Antibody Fv designs against a Gallibacterium DNA transformation protein

Target, the DNA transformation protein or possibly one domain of it: MKKFTQTEINTAFISQKLTKLIGPVTVKSLFNGYGVFKNEHMFGIYQRKFFYIRATKEFAVLLLKLGATPCPYTSSSAAQYFHLPDEITQDDEKYRLYLNLSIAQVAYEKKRKKKKKQSQIRDLPNLSIKHERLLGRIGVRNVKEFKRRGPAKIFTQLKGIILIEGLGLYWKLVGALYLKHDSLLTREEKEEHLRLLNIALAQENYPQETL

Starting Fv: VH: QVQLQQSDAELVKPGASVKISCKASGYGLLFSLWHWVKQKPEQGLEWIGYIALQNPSVKYNEKFKGKATLTADKSSSTAYMQLNSLTSEDSAVYFCKMVPFDYWGQGTTLTVSS VL: DIVMTQSQKFMSTSLGNRVSVTCKASQNVKNSLAWFQQKPGQSPKTLIYSASKRESGVPDRFTGSGSGTDFTLTINNVQSEDLAEYFCQQSFGSPDTFGGGTKLEIK

This is the structural model for those sequences.
Amino acid sequence: MKKFTQTEINTAFISQKLTKLIGPVTVKSLFNGYGVFKNEHMFGIYQRKFFYIRATKEFAVLLLKLGATPCPYTSSSAAQYFHLPDEITQDDEKYRLYLNLSIAQVAYEKKRKKKKKQSQIRDLPNLSIKHERLLGRIGVRNVKEFKRRGPAKIFTQLKGIILIEGLGLYWKLVGALYLKHDSLLTREEKEEHLRLLNIALAQENYPQETL
Amino acid sequence: QVQLQQSDAELVKPGASVKISCKASGYGLLFSLWHWVKQKPEQGLEWIGYIALQNPSVKYNEKFKGKATLTADKSSSTAYMQLNSLTSEDSAVYFCKMVPFDYWGQGTTLTVSS
Amino acid sequence: DIVMTQSQKFMSTSLGNRVSVTCKASQNVKNSLAWFQQKPGQSPKTLIYSASKRESGVPDRFTGSGSGTDFTLTINNVQSEDLAEYFCQQSFGSPDTFGGGTKLEIK
């Protein structure tokens, strides 16, 4: 007898509906709501019983002209997601078209980001010139060194030179590692990186952290 | 600032095939829909179908299944419509249109003459 | 197929007048209705989408109204450049279908 996770229970309706249209999808918990994935890429957000799909540029204009509404819970500078109107979601052929375009656009965006130069720490998501200067104080001066040390060690070393309240900075570092906005980190990613952080904190006799 | 340039007018015999092209000049349109429309004198407009370039999806008006075949080359930003087994009823002006923006090609006149 | 009917094949008006072009759908198409203008020898141009929303660059004197089955394109303060044929199109049901057109003459 398989037990269902709370995520599976809370997202069963949308997951079942999407599976009928585009085949299997994966759902992972976000800080606020749920990320919906196809082919390892998040193309949708399910939050408070509304489903939103990723769209930018001309595709966003198309969806807006069809009466779609933007997701109010994501940063407009980092992510654009749209709730489709009933006349689309109740027409399986139209819904499938726009779901597949959204999935294709996410794949296209990831390919282009892979080609984009990420040569400076200030260019990473969530991070600024202030973060670059701060990381420089502990010898992290470029993206290669940032990746080699990793967020857990960097955060722990920063605790030794500045006062840090909460885990906000840590999530910015983890998001930067994954090249995404920290609001889009999944619960699974946060749990894994919290585990890594607590190992590093214990080695330096710092208190353990919780979500 | 996108222009849609269609291929030149065609004069062909019944039973032949023709392939009409629609090339976009400009950028940023990989996720647009490309519609095809037939216009006969005094009979108005008929929707033929559309093609989505990126995750190729084609939708046809049932009237044109078998008559029209929509394809595309996304590297050249060009959509194509092939019309088969031509008859005098296929004589018309054919337009391509890009959605969501209001870009129309100049039209391609097809004349099927015995 | 959803039949779109423009009962007025021809209309004649004077400069500055208001004219209304009607379009009736054989079944409910909600607001999935567009209006096009086509001048002689030219490609169509979108005026209105979603029944009442003006396309970019279309003058305010063009307005769309209606929903469901009955739709109207209103041209206020008719200008000489409005000499054209006007078509409605529904995109609610497949296939997309057009009205037969209304030719506007200006006296």

The site is a helical surface with a hydrophobic patch (V61, L62, L97, A104, Y108) and charged residues around it (E58, K65, E93, K94). Heavy-chain residues are prefixed H: and light-chain residues L:, each numbered sequentially along its chain, while unprefixed residues belong to the target. Nothing here has been made or assayed; all structures and binding effects are predictions.

In the starting Fv, CDR-H1 hydrogen bonds to E58 through its backbone and joins CDR-H2 and CDR-H3 in covering the patch. The light chain holds K65 and K94. Each design is compared with the parent sequence, meaning the best one so far.

The first design is H:P100→W. Predicted affinity for the target falls sharply. The CDR-H3 proline rests against E58, V61 and L62, and its backbone hydrogen bonds to K65. The tryptophan variant cannot be placed reliably on the target, probably because the large ring does not fit or the loop loses the shape proline gives it.

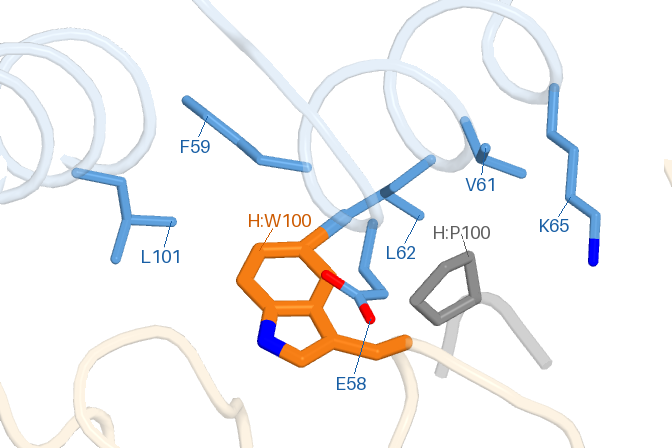
H:P100→W beside E58, V61, L62 and K65, with the old side chain in gray, the new one in orange and target residues in blue. The close-ups each come from a single predicted structure, whose polar contacts are dashed; the description keeps to bonds found in a majority of the models.

H:S57→Y/L:Y49→E is predicted to weaken binding. The new CDR-H2 tyrosine lies against L97, which the serine only grazes. The framework residue L:Y49, however, lies along K65, and glutamate hardly reaches that lysine despite its opposite charge. The lost packing may outweigh the gain, though the replacements are not tried separately.

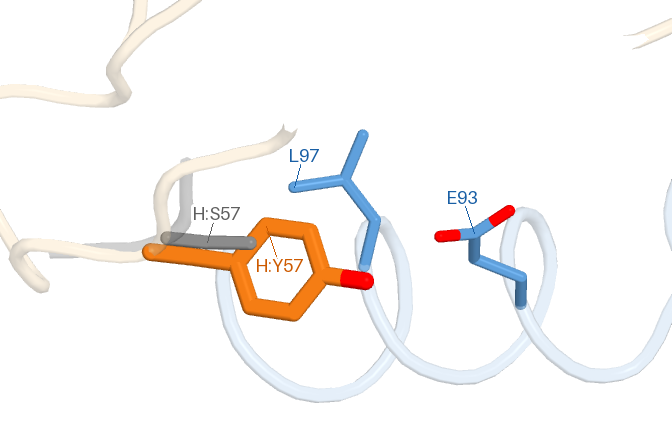
H:S57→Y near E93 and L97.

The H:L33→P variant appears, in the model, to bind less strongly than the parent sequence. Leucine spans L62 and L97, whereas proline touches L97 and L101. Nearby, H:L30 and H:F31 lose their backbone hydrogen bonds to E58, and the H:F31 ring leaves that residue. Proline seems to reshape CDR-H1, at a cost that a new contact between H:Y27 and Y108 does not repay.

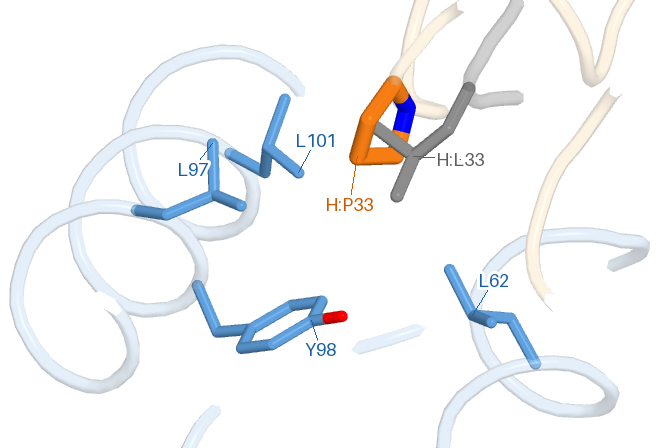
H:L33→P among L62, L97, Y98 and L101.

Next is H:L29→F/H:F101→G, and computed affinity drops steeply. In the parent, the H:L29 backbone hydrogen bonds to E58, and H:F101 covers E58 and V61. The variant has no dependable bound arrangement. Glycine removes a ring and may loosen CDR-H3, but the added bulk in CDR-H1 could also be responsible.

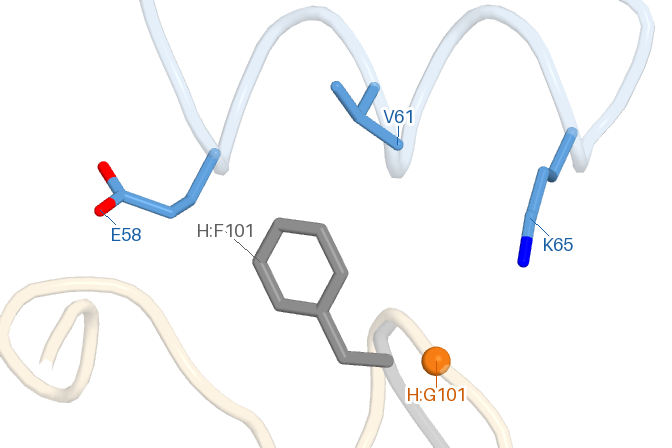
H:F101→G beside E58, V61 and K65.

H:Q54→F strengthens predicted binding. The CDR-H2 glutamine makes no lasting contact, while phenylalanine settles against A104 and Y108. Covering this nonpolar surface with a ring likely explains the gain. This design becomes the parent sequence.

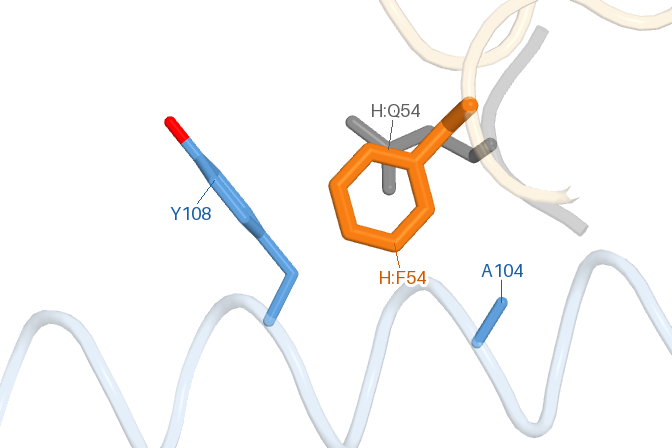
H:Q54→F next to A104 and Y108.

The L:K30→R variant is expected to bind about as strongly as the parent sequence. The CDR-L1 lysine lies against E87, and arginine keeps the positive charge but only brushes the glutamate. Lysine stays in the parent.

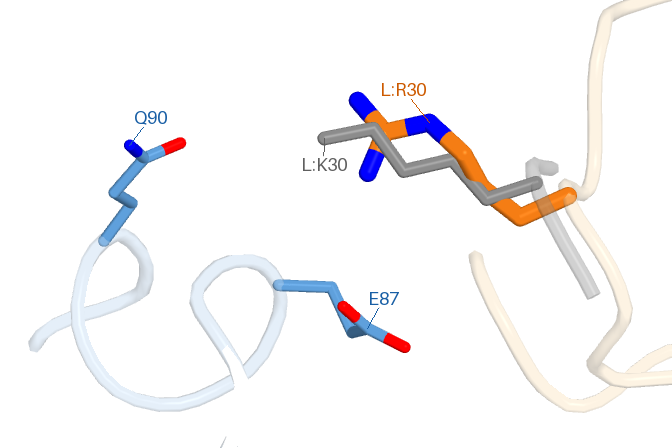
L:K30→R near E87 and Q90.

With H:F54→M, modelled affinity holds steady. Methionine keeps the contact with Y108 and gives up the one with A104. This suggests that the position needs a sizeable hydrophobic side chain, which need not be aromatic. Phenylalanine is retained.

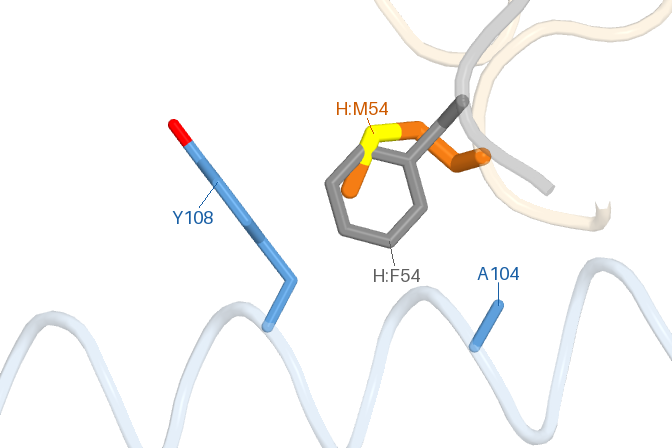
H:F54→M next to A104 and Y108.

H:F31→Y greatly weakens predicted binding. The CDR-H1 phenylalanine sits among E58, A104, Q105 and Y108. Tyrosine shifts toward K57 and F59, leaving A104 and Y108 and losing the backbone hydrogen bond to E58. H:F101 also slips off V61, and new contacts from H:F54 to Q105 and H:N55 to A104 do not compensate. The added hydroxyl is probably hard to accommodate where the ring normally sits.

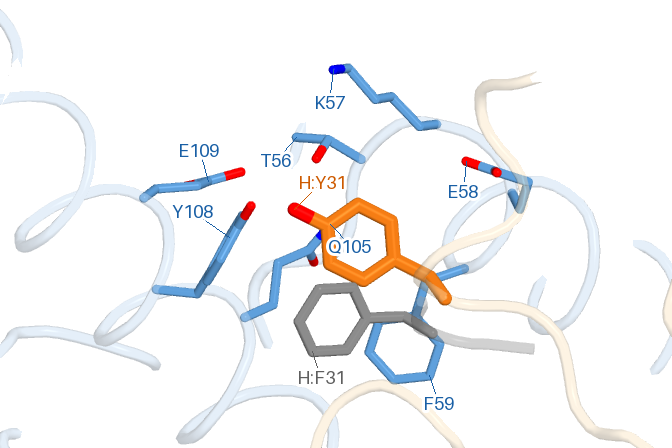
H:F31→Y surrounded by K57, E58, F59, Q105 and Y108.

The H:F31→Y/H:P100→I variant looks far weaker in prediction than the parent sequence. Both replaced residues normally touch E58, and the model finds no convincing way to seat this variant. Since the tyrosine is already damaging alone, the effect of isoleucine cannot be read from this design.

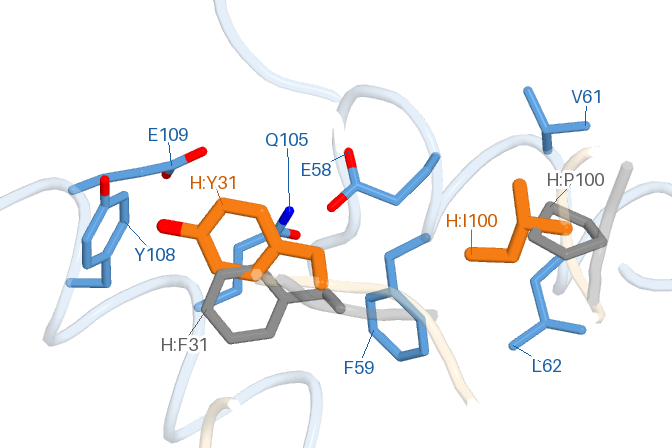
H:F31→Y/H:P100→I laid onto the earlier design's pose, with E58, V61, L62, Q105 and Y108.

For H:V99→L/H:F101→Y, predicted affinity improves. In CDR-H3, the longer leucine reaches L62, which valine scarcely meets, and tyrosine keeps the ring contacts with E58 and V61. Closer hydrophobic packing is a plausible cause, but neither replacement is isolated. Both pass into the parent sequence.

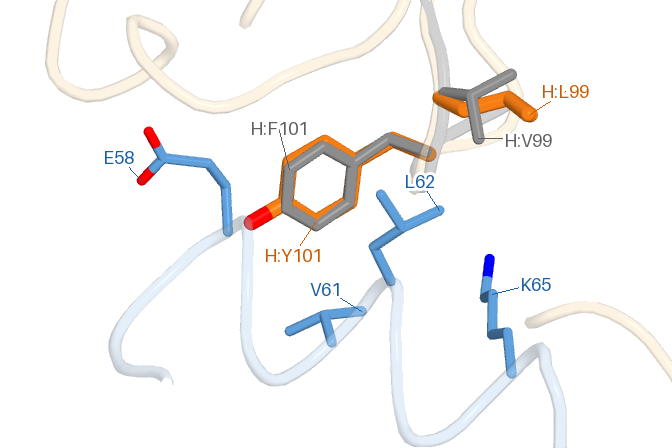
H:V99→L/H:F101→Y against E58, V61, L62 and K65.

H:N55→L/L:K30→R is computed to strengthen binding. The CDR-H2 asparagine has no stable partner, whereas leucine lies against N100 and L101, extending the nonpolar contact. Arginine now forms a salt bridge with E87 and a hydrogen bond to Q90. Its neutral result in an earlier parent hints that leucine matters, but arginine is better placed here, so either or both may contribute. The pair is carried forward.

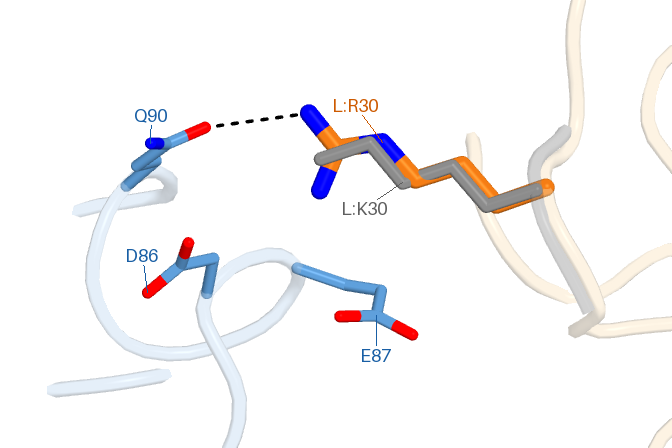
L:K30→R near D86, E87 and Q90.

The H:A52→H/L:S50→D variant is predicted to bind much less strongly than the parent sequence. The CDR-H2 alanine sits just short of L97 and L101. Histidine presses against L101, and H:L33 loses L97. In CDR-L2, aspartate gives up the serine's hydrogen bond to the K65 backbone and makes little contact with that residue. A polar ring crowding the hydrophobic patch is a likely cost, though the aspartate may share the blame.

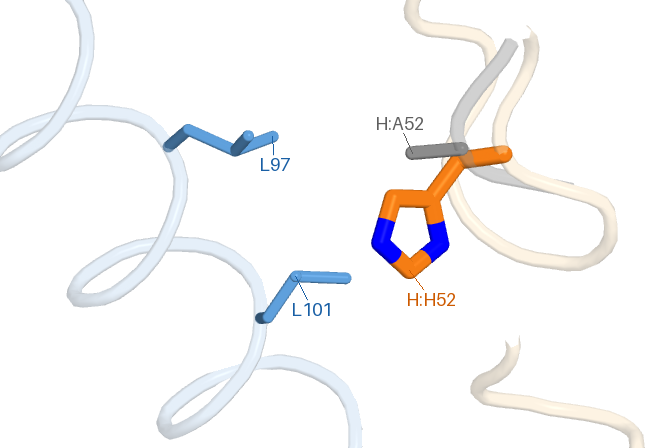
H:A52→H beside L97 and L101.

With H:L30→I/H:F31→W, expected affinity is maintained. Isoleucine still touches Y108, both backbone hydrogen bonds to E58 survive, and tryptophan keeps the phenylalanine's contacts while adding F59. Size alone therefore seems unlikely to explain the earlier tyrosine result. The parent is unchanged.

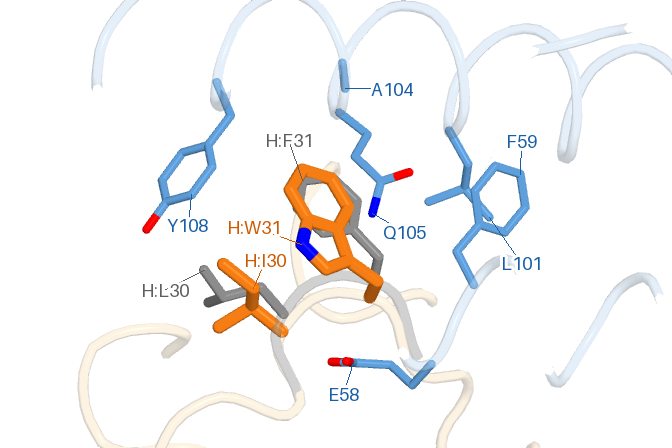
H:L30→I/H:F31→W among E58, F59, A104, Q105 and Y108.

H:L30→V/L:F92→L weakens modelled binding. Valine keeps the backbone hydrogen bond to E58 but no longer reaches Y108. In CDR-L3, leucine preserves both the contact with E87 and the backbone hydrogen bond to K94. The shorter side chain at H:30 is the visible loss, although a cost from removing the light-chain ring cannot be excluded.

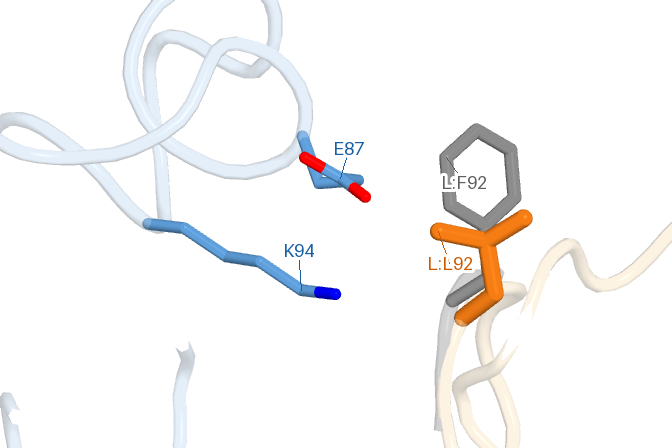
L:F92→L beside E87 and K94.

The H:L99→Y/L:S50→F variant seems, by prediction, to bind about as well as the parent sequence. Tyrosine largely loses the leucine's contact with L62, while phenylalanine trades the hydrogen bond to K65 for packing against L66 and G67. Gains and losses may cancel, and neither replacement is kept.

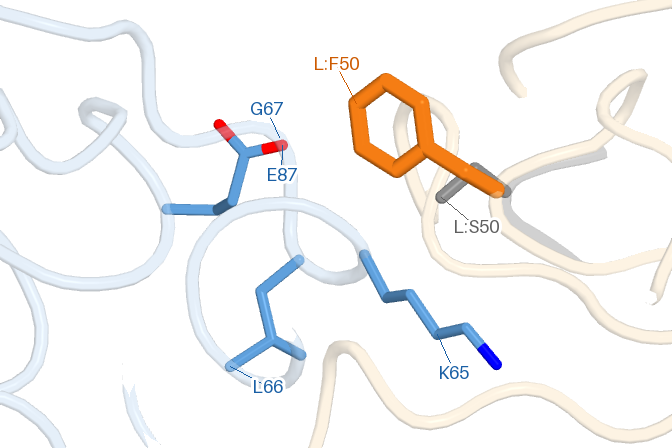
L:S50→F near K65, L66 and G67.

The best design carries H:Q54→F/H:N55→L/H:V99→L/H:F101→Y/L:K30→R. It is predicted to bind far more strongly than the starting Fv, and its interface is modelled with confidence.

Final Fv: VH: QVQLQQSDAELVKPGASVKISCKASGYGLLFSLWHWVKQKPEQGLEWIGYIALFLPSVKYNEKFKGKATLTADKSSSTAYMQLNSLTSEDSAVYFCKMLPYDYWGQGTTLTVSS VL: DIVMTQSQKFMSTSLGNRVSVTCKASQNVRNSLAWFQQKPGQSPKTLIYSASKRESGVPDRFTGSGSGTDFTLTINNVQSEDLAEYFCQQSFGSPDTFGGGTKLEIK

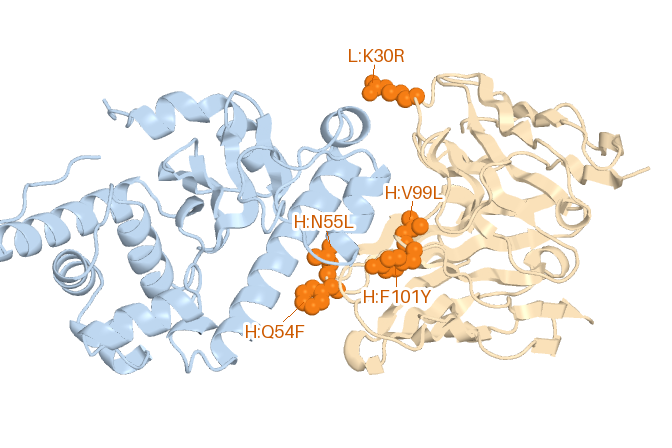
The whole final complex, with the target in pale blue, the binder in pale orange and the side chains that differ from the start as orange spheres.

Against this target, the predictions favor broad hydrophobic coverage of the helices, with the CDR-H1 backbone held against E58. That means leucine or isoleucine at H:30, phenylalanine or tryptophan at H:31, leucine at H:33, proline at H:100 and an aromatic ring at H:101. Phenylalanine or methionine at H:54 adds contact with Y108, and leucines at H:55 and H:99, each gained as part of a pair, reach L101 and L62.

Around the patch, the favored design keeps H:Y50 on L97 and L:Y49 along K65. It pairs H:K59 with E93, L:E55 with K65 and L:R30 with E87, while the CDR-L3 backbone holds K94.

The predictions argue against tyrosine at H:31, proline at H:33 and tryptophan at H:100. On the less direct evidence of paired replacements, they also discourage shortening H:30, removing the ring at H:101, putting histidine at H:52, and placing acidic residues at L:49 or L:50 simply because K65 is close.